The target was a bacterial SUI1 domain-containing protein: MANSSKNSKLVYSTRSGDERKQPDIPMGRRSSLPPQQQNLKVMRDKKGRGGKTVTSVSGFALTEADLTELSKTLKALCGAGGTVKQEEGQQIIEVQGDHRDKIAEKLKALGYKVKLAGG

The starting binder was an antibody Fv: VH: EVQLVESGGGLVQPGGSLRLSCAASGFTLKFFAMNWVRQAPGKGLEWVGEILYRISRPTTHYAESVKGRFTISRDDSKNSLYLQMNSLKTEDTAVYYCARVAFAGSSVEDSSYYFDPWGQGTTVTVSS VL: DIVMTQTPLSLSVTPGQPASISCKSSQSLLYKDGKNYLNWVLQKPGQSPQRLIYEASKRHSGVPDRFSGSGSGTDFTLKISRVEAEDVGVYYCMQVFDGPTFGQGTKLEIK

Predicted structure:
Amino acid sequence: MANSSKNSKLVYSTRSGDERKQPDIPMGRRSSLPPQQQNLKVMRDKKGRGGKTVTSVSGFALTEADLTELSKTLKALCGAGGTVKQEEGQQIIEVQGDHRDKIAEKLKALGYKVKLAGG
Amino acid sequence: EVQLVESGGGLVQPGGSLRLSCAASGFTLKFFAMNWVRQAPGKGLEWVGEILYRISRPTTHYAESVKGRFTISRDDSKNSLYLQMNSLKTEDTAVYYCARVAFAGSSVEDSSYYFDPWGQGTTVTVSS
Amino acid sequence: DIVMTQTPLSLSVTPGQPASISCKSSQSLLYKDGKNYLNWVLQKPGQSPQRLIYEASKRHSGVPDRFSGSGSGTDFTLKISRVEAEDVGVYYCMQVFDGPTFGQGTKLEIK
């Protein structure tokens, strides 16, 4: 971890919640895009044989930290497990089970633009 | 129709305090990184600090000249940004602007960072 | 803090003639993503600052094409190919690599 110094970015902070956690990252890359600028797709999908349904959300433009926090929120909302992954440069949150409408409603309430997909 | 309007400026003695407000309209303020920038009489622009949008809790950062004396906060129910200024010095005399960070692009890696809009400013005078 | 140095601090230009403003940073504003984290901002007399150029060379919507930005790393230039009366004001370069800092400003006047 880098220490604070002249012209160096602070990696750790002694002030509550006020400091950046990522070293040498320009300010423009330290923030997620506003939810209103993110067009999310929420879809039902069936994985493997046996037809287990997962709900997937794609189209995010979030920092890694924010994506993780949102994943926790969605998993807690649904009382279900899930995973975060990257596919072809896209950030995806998967939640086990059929929670498409519940997840879409929560994301709209959080300010995202949401489209439904899948059957 | 996106606007920022600052208020709360005035005359204060050294060592005093003021709280500036920045009311946002046309957008939901909490979802954007917001900044304060000041301009001393006859001088250039100086960044004061920022409050970042974070899903968990907001993160703030400050210019070295104001750390420990100034605090940025927001009230989501009022769609407003605040600058609490304590232990004011004569060199804090300035017009104070709030500014929204705008992004152009579709991902964090492709986005560009700039201020738009800027507010009209509110004047703080620190003198004996 | 990253120090931004502008030259000249003042320009007096005959209408229709070009103007050029230099901005130097105390450290590179070029990141490994290939972007230069430098903006130009204009403050017209009696007005708030307004956006002009981002990423060193990209014009914001509504900015006339007589404005152009160039440069990379530590050396940047704003050019106005044909100065018009509405261009008067103070031009600031502004780094957004780390806690933003501004140049001193360059006051453009018509003579």

The site centred on the target's P26 to Q37, a stretch that mixes prolines and other nonpolar residues with two arginines, R29 and R30. Nearby lay L62, L110 and the acidic helix residues D66 and E69.

Target residues carry no prefix, while H: and L: mark the binder's heavy and light chains, each numbered sequentially. All structures and binding outcomes here were computed, and none was measured. Each mutant was built on the best design so far, called the template, and compared with it.

## Mutant 1

Against the target, H:Y53F, H:E109D, L:G99E and L:P100D made for an essentially unchanged binder in the prediction, so the template stayed. H:F53 still lay against P35, suggesting that this contact did not need a hydroxyl. In a shifted pose, H:D109 gained a salt bridge to R29, while L:D100 lost the proline's contact with M27.

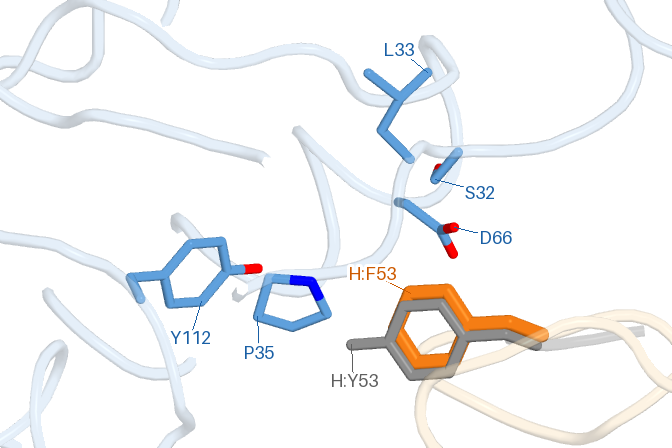
H:Y53F near S32, P35 and D66, with the old side chain gray, the new one orange and target residues blue. Dashes in these pictures mark polar contacts in a single prediction; some don't hold up in repeat predictions, and the text doesn't count them.

## Mutant 2

The H:F31D, H:I55V, H:S56D and L:G99D edits were predicted to hurt binding and were dropped. No reliable pose emerged. H:F31 had covered P35, L110 and G111, a nonpolar patch ill suited to aspartate, and H:S56D may have put a negative charge beside E69.

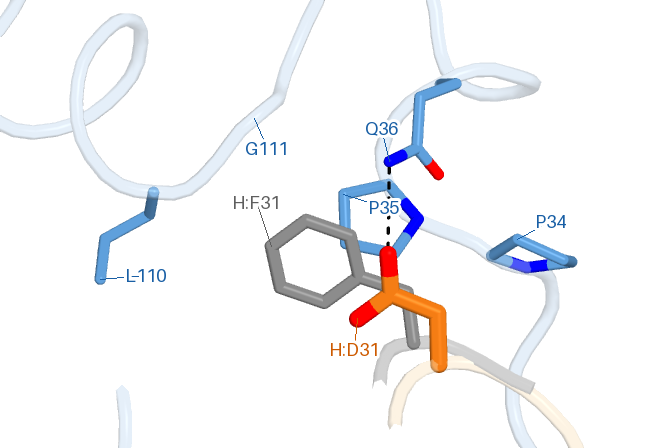
H:F31D with P34, P35, L110 and G111.

## Mutant 3

H:F32V, H:A33D, H:R57G and L:F97Y were a predicted improvement, and all four entered the template. H:D33 hydrogen-bonded to S31, where alanine had made no lasting contact. H:V32 still met P34, and L:Y97 kept both the packing against P26 and the backbone bond to M27. The pose also moved, bringing H:R54 to the R30 backbone, H:I55 to L70 and H:P58 to V11, so no single edit could take the credit.

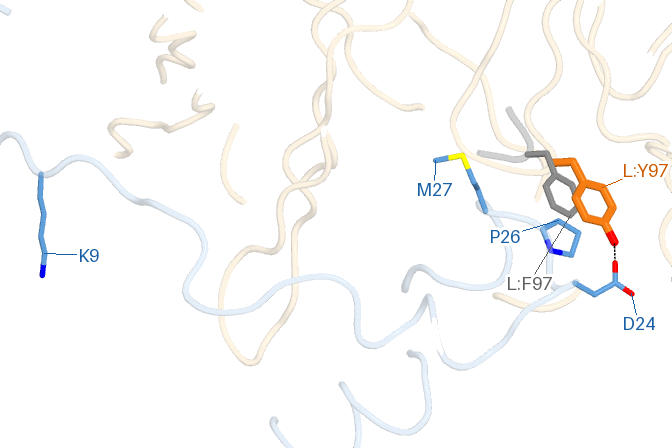
L:F97Y with K9, D24, P26 and M27.

## Mutant 4

H:S107L, H:V108Y, L:Y31W and L:V96F made for a far worse predicted binder. All four added bulk, and the pose shifted. H:V108 had nestled against R29 and L62, but tyrosine held neither, perhaps for lack of room. L:W31 stayed on I25 and P26, and L:F96 gained contacts with M27 and G28, but the heavy chain let go of V11 and S13.

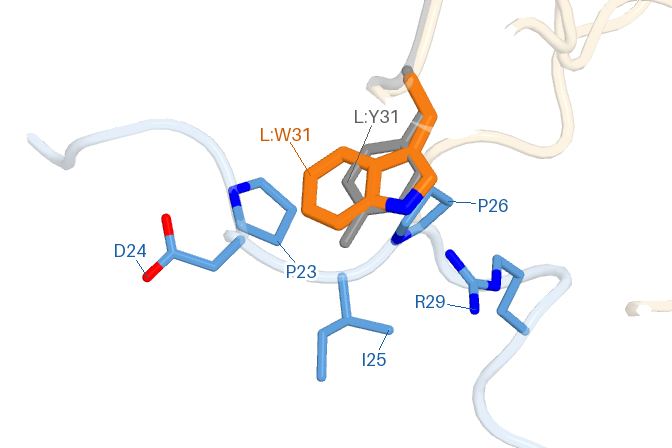
L:Y31W near D24, I25 and P26, with the old binder laid onto the new pose.

## Mutant 5

The H:I51W, H:Y53M, H:R54V and L:Y31D edits badly hurt predicted binding and left no trustworthy pose. They removed the rings that had rested on P35 and P26, along with the arginine that bonded to the R30 backbone. Any of these losses could have mattered.

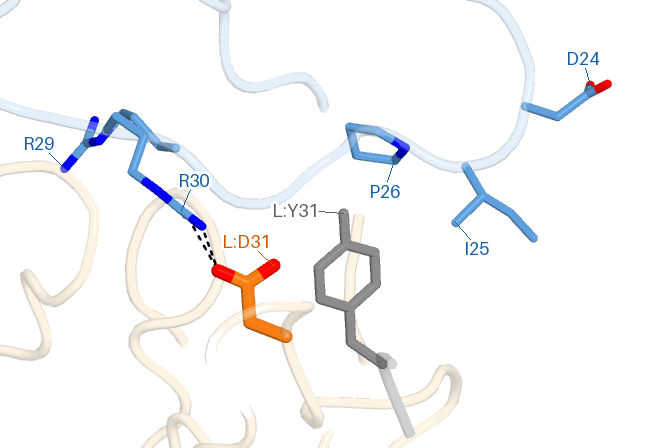
L:Y31D with D24, I25, P26 and R29.

## Mutant 6

H:Y53R, H:S111T, H:Y113N and L:G99S were a large computed regression from the template. The pose was too uncertain to read. Previously, H:Y53 had leaned on P35 and H:Y113 on M27 and G28, and the polar replacements probably could not supply the same broad, flat surfaces.

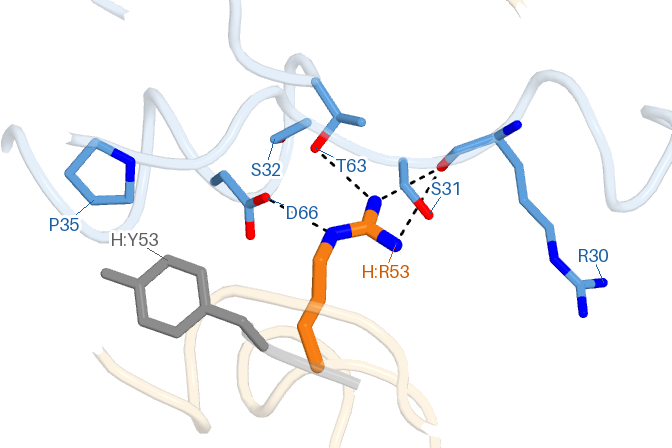
H:Y53R with S31, S32, P35 and D66.

## Mutant 7

H:Y53Q, H:S106G, L:Y31R and L:Y37H made for a much worse modelled binder, again without a dependable pose. All three lost tyrosines had touched a proline, P35 for the heavy chain and P26 for the light. Aromatic faces pair well with proline rings, so disturbing these pairs was a plausible cause.

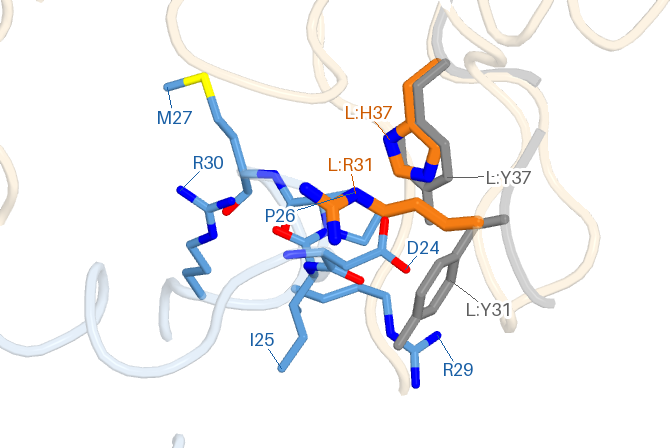
L:Y31R and L:Y37H near I25, P26 and R29, with the mutant laid onto the earlier pose.

## Mutant 8

The H:V32F and L:Y37W edits helped predicted binding and were carried forward. The restored H:F32 reached Q36 as well as P34, while L:W37 extended from P26 to G28 and R29. H:V108 and H:S111 gained backbone hydrogen bonds to R29, although H:I55 and H:E109 lost some packing. Both larger side chains covered more of the target, and either could have driven the gain.

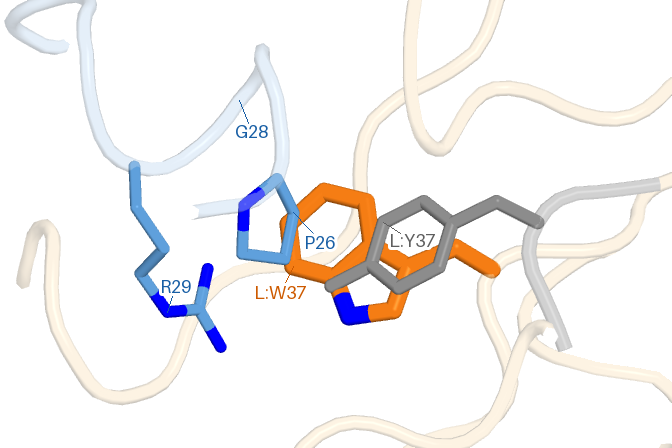
L:Y37W with P26, G28 and R29.

## Mutant 9

H:P58D, H:F103N, H:G105Y and L:Y97I brought a steep predicted regression. H:F103 had packed against L33 and P34, which asparagine only grazed. L:Y97 had lain on P26 and hydrogen-bonded to D24 and M27, whereas isoleucine made only faint contacts. H:D58 also lost the proline's hold on V11, S13 and T14, so three separate areas loosened.

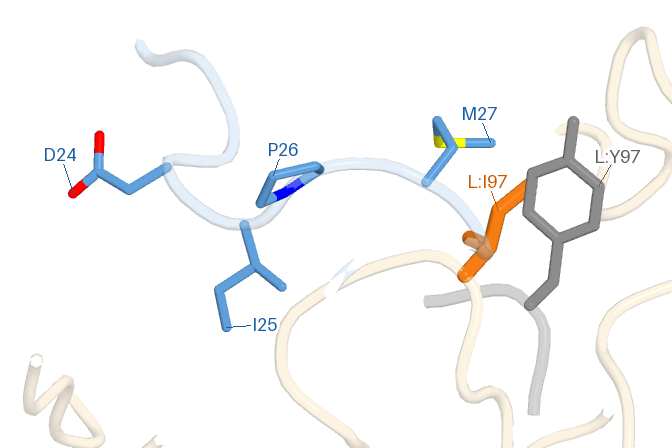
L:Y97I with D24, I25, P26 and M27.

## Mutant 10

H:T28Y, H:F32M, H:I55N and H:F103M made for a worse binder in the prediction. H:M103 kept L33 and P34 and added G28 and S32, so the cost may have arisen elsewhere. H:M32 no longer reached Q36, and H:N55 merely brushed the helix where isoleucine had sat against D66 and E69.

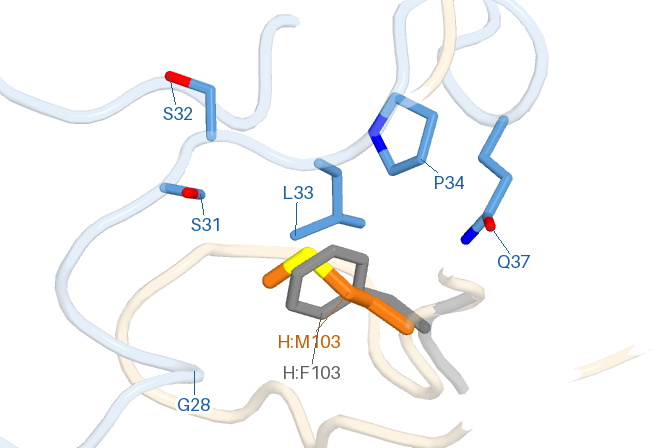
H:F103M with G28, S32, L33, P34 and Q37.

## Mutant 11

The H:S56V and L:Y31H edits hurt computed binding. H:V56 met E69 just as serine had, but L:H31 gave up the tyrosine's packing against I25 and P26 and only skimmed R30. The smaller, more polar ring was the likelier cause, though the shifted pose also cost heavy-chain contacts with Y12 and S13.

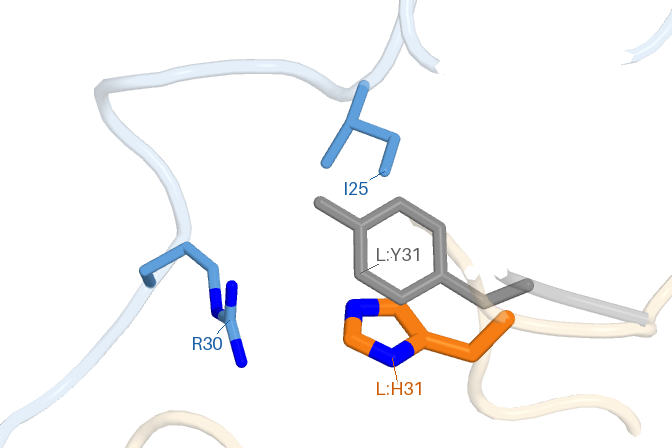
L:Y31H near I25 and R30, with the old binder laid onto the new pose.

## Mutant 12

H:F31I, H:F32L, H:P58A and H:V108E were a major predicted step down from the template. H:E108 kept the backbone bond to R29 but lost valine's packing against R29 and L62, and formed no salt bridge in return. H:I31 fell short of L110 and G111, H:L32 lost Q36, and H:A58 scarcely reached S13. Together, these losses suggested too little nonpolar contact.

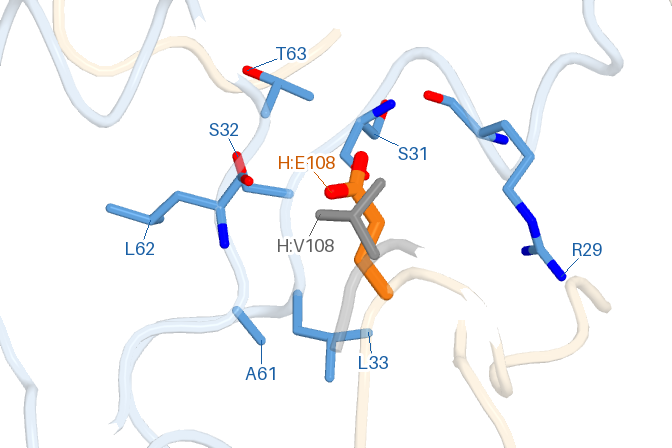
H:V108E with R29, L33, A61 and L62.

## Mutant 13

H:F27Q, H:S56L, L:D33S and L:P100L made for a far worse modelled binder. Uncharged L:S33 could not keep the salt bridge to R29, and L:L100 lost the proline's contact with M27. H:L56 still met E69, but H:Y53 came away from P35 as the pose moved.

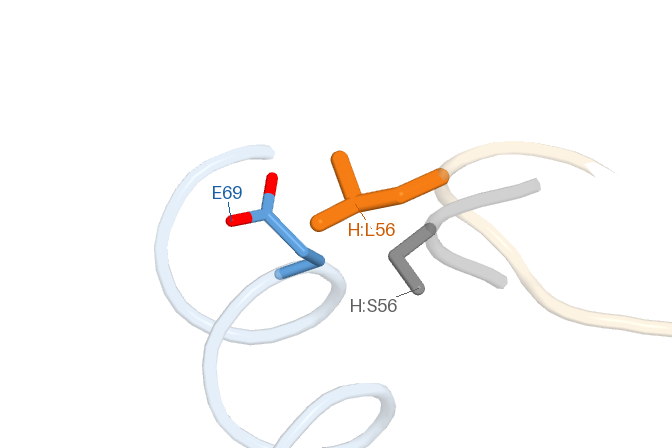
H:S56L beside E69, with the old binder laid onto the new pose.

## Mutant 14

The H:F31L, H:S56L, H:F103Y and L:Y97F edits were about neutral for predicted binding and were not kept. H:L31 retained P35, H:Y103 retained L33 and P34, and L:F97 stayed on P26 while losing the bond to D24. Similar side chains seemed able to preserve the central packing. The result also suggested that H:S56L alone did not explain the previous mutant's fall.

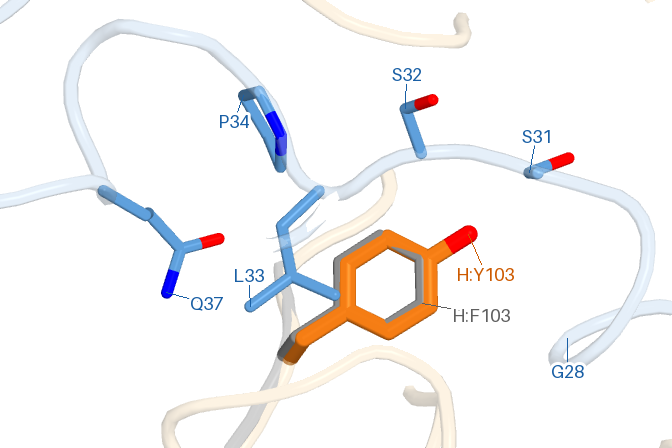
H:F103Y with G28, L33, P34 and Q37.

## Mutant 15

H:G57R, L:D33N, L:V96T and L:Y97F were a computed regression. Asparagine matches aspartate in size but lacks its charge, and L:N33 lost the salt bridge to R29. In the altered pose H:E50 paired with that arginine instead, but L:F97 lost its bonds to D24 and M27 and hardly reached P26.

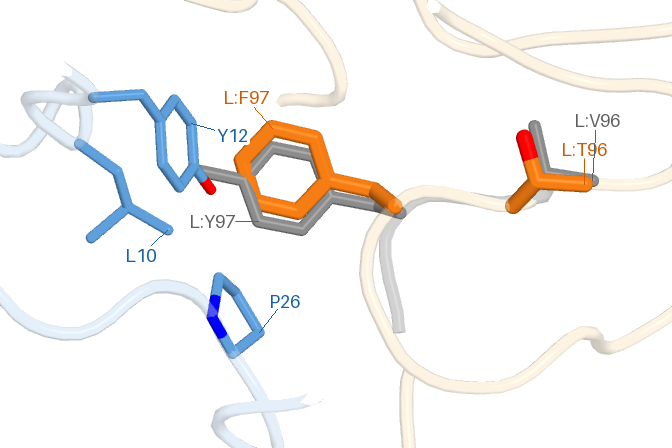
L:Y97F and L:V96T with L10, Y12 and P26, the old binder laid onto the new pose.

## Mutant 16

H:D110A and L:Y31R made for a far worse predicted binder. Heavy position 110 made only glancing contacts before and after. L:R31, however, lost the tyrosine's packing against I25 and P26, again pointing to a need for that ring. The pose shifted too, pulling H:F31 off L110 and G111 and breaking the bond from H:R54 to S31.

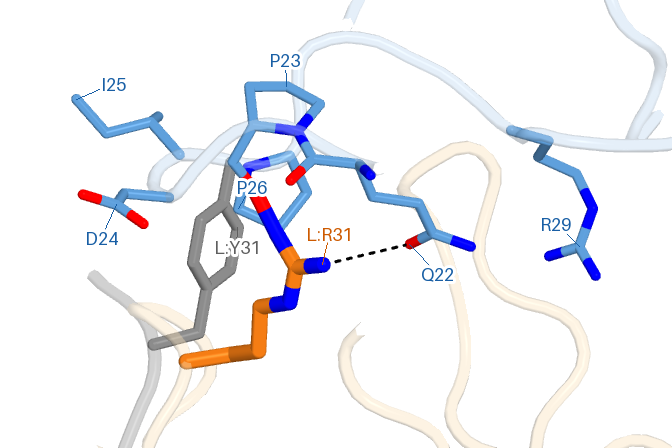
L:Y31R with D24, I25, P26 and R29.

## Mutant 17

The H:A102G, H:S107F, H:S111Q and L:W37Y edits helped predicted binding and were kept. The restored L:Y37 stayed on P26 and hydrogen-bonded to R30, while the three new heavy-chain residues made little or no contact. In the rearranged pose, H:E50 formed a salt bridge with R29, H:Y53 reached S32, and H:F31 traded L110 and G111 for P34. Contacts at the edited positions did not clearly explain the gain.

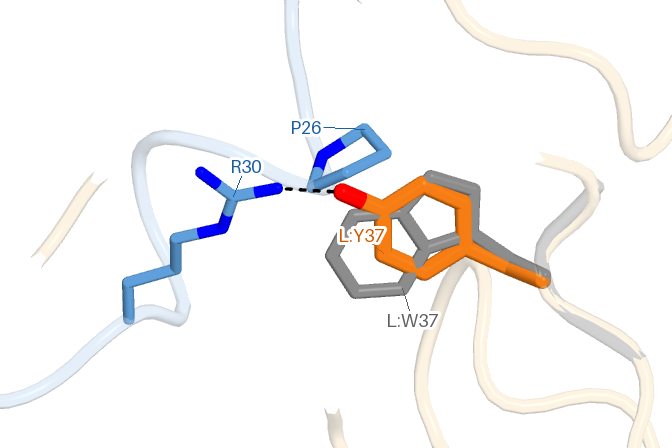
L:W37Y near P26 and R30, with the old binder laid onto the new pose.

## What the predictions favored

Mutant 17 was the best design overall, predicted to bind far better than the start: VH: EVQLVESGGGLVQPGGSLRLSCAASGFTLKFFDMNWVRQAPGKGLEWVGEILYRISGPTTHYAESVKGRFTISRDDSKNSLYLQMNSLKTEDTAVYYCARVGFAGSFVEDQSYYFDPWGQGTTVTVSS VL: DIVMTQTPLSLSVTPGQPASISCKSSQSLLYKDGKNYLNWVLQKPGQSPQRLIYEASKRHSGVPDRFSGSGSGTDFTLKISRVEAEDVGVYYCMQVYDGPTFGQGTKLEIK

It carried H:A33D, H:R57G, H:A102G, H:S107F, H:S111Q and L:F97Y, with H:F32 and L:Y37 back to their starting identities.

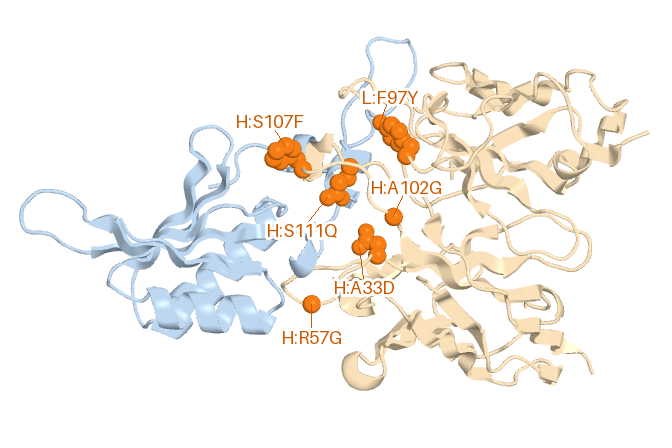
The whole final complex, with the target pale blue, the binder pale orange and side chains that differ from the start as orange spheres.

Above all, the predictions favored aromatic rings against the target's prolines. In the confidently modelled final interface, L:Y31, L:Y37 and L:Y97 gathered around P26, while H:F31, H:F32, H:Y53 and H:F103 covered P34 and P35. Close substitutes such as H:F53, H:Y103 and L:F97 appeared in neutral mutants. Beside the rings, the branched nonpolar side chains of H:I55 and H:V108 met L62.

The favored polar partners were acids for the arginines, H:E50 with R29 and L:D33 with R30, and a base, L:K32, for D24. H:D33 and H:R54 supplied hydrogen bonds to S31.

Because the edits came in groups, the rules for single positions remain inferences. Still, the predictions argued against replacing L:Y31, removing the charge of L:D33, stripping the ring from H:Y53 or H:F103, and putting a bulky or charged side chain in place of H:V108.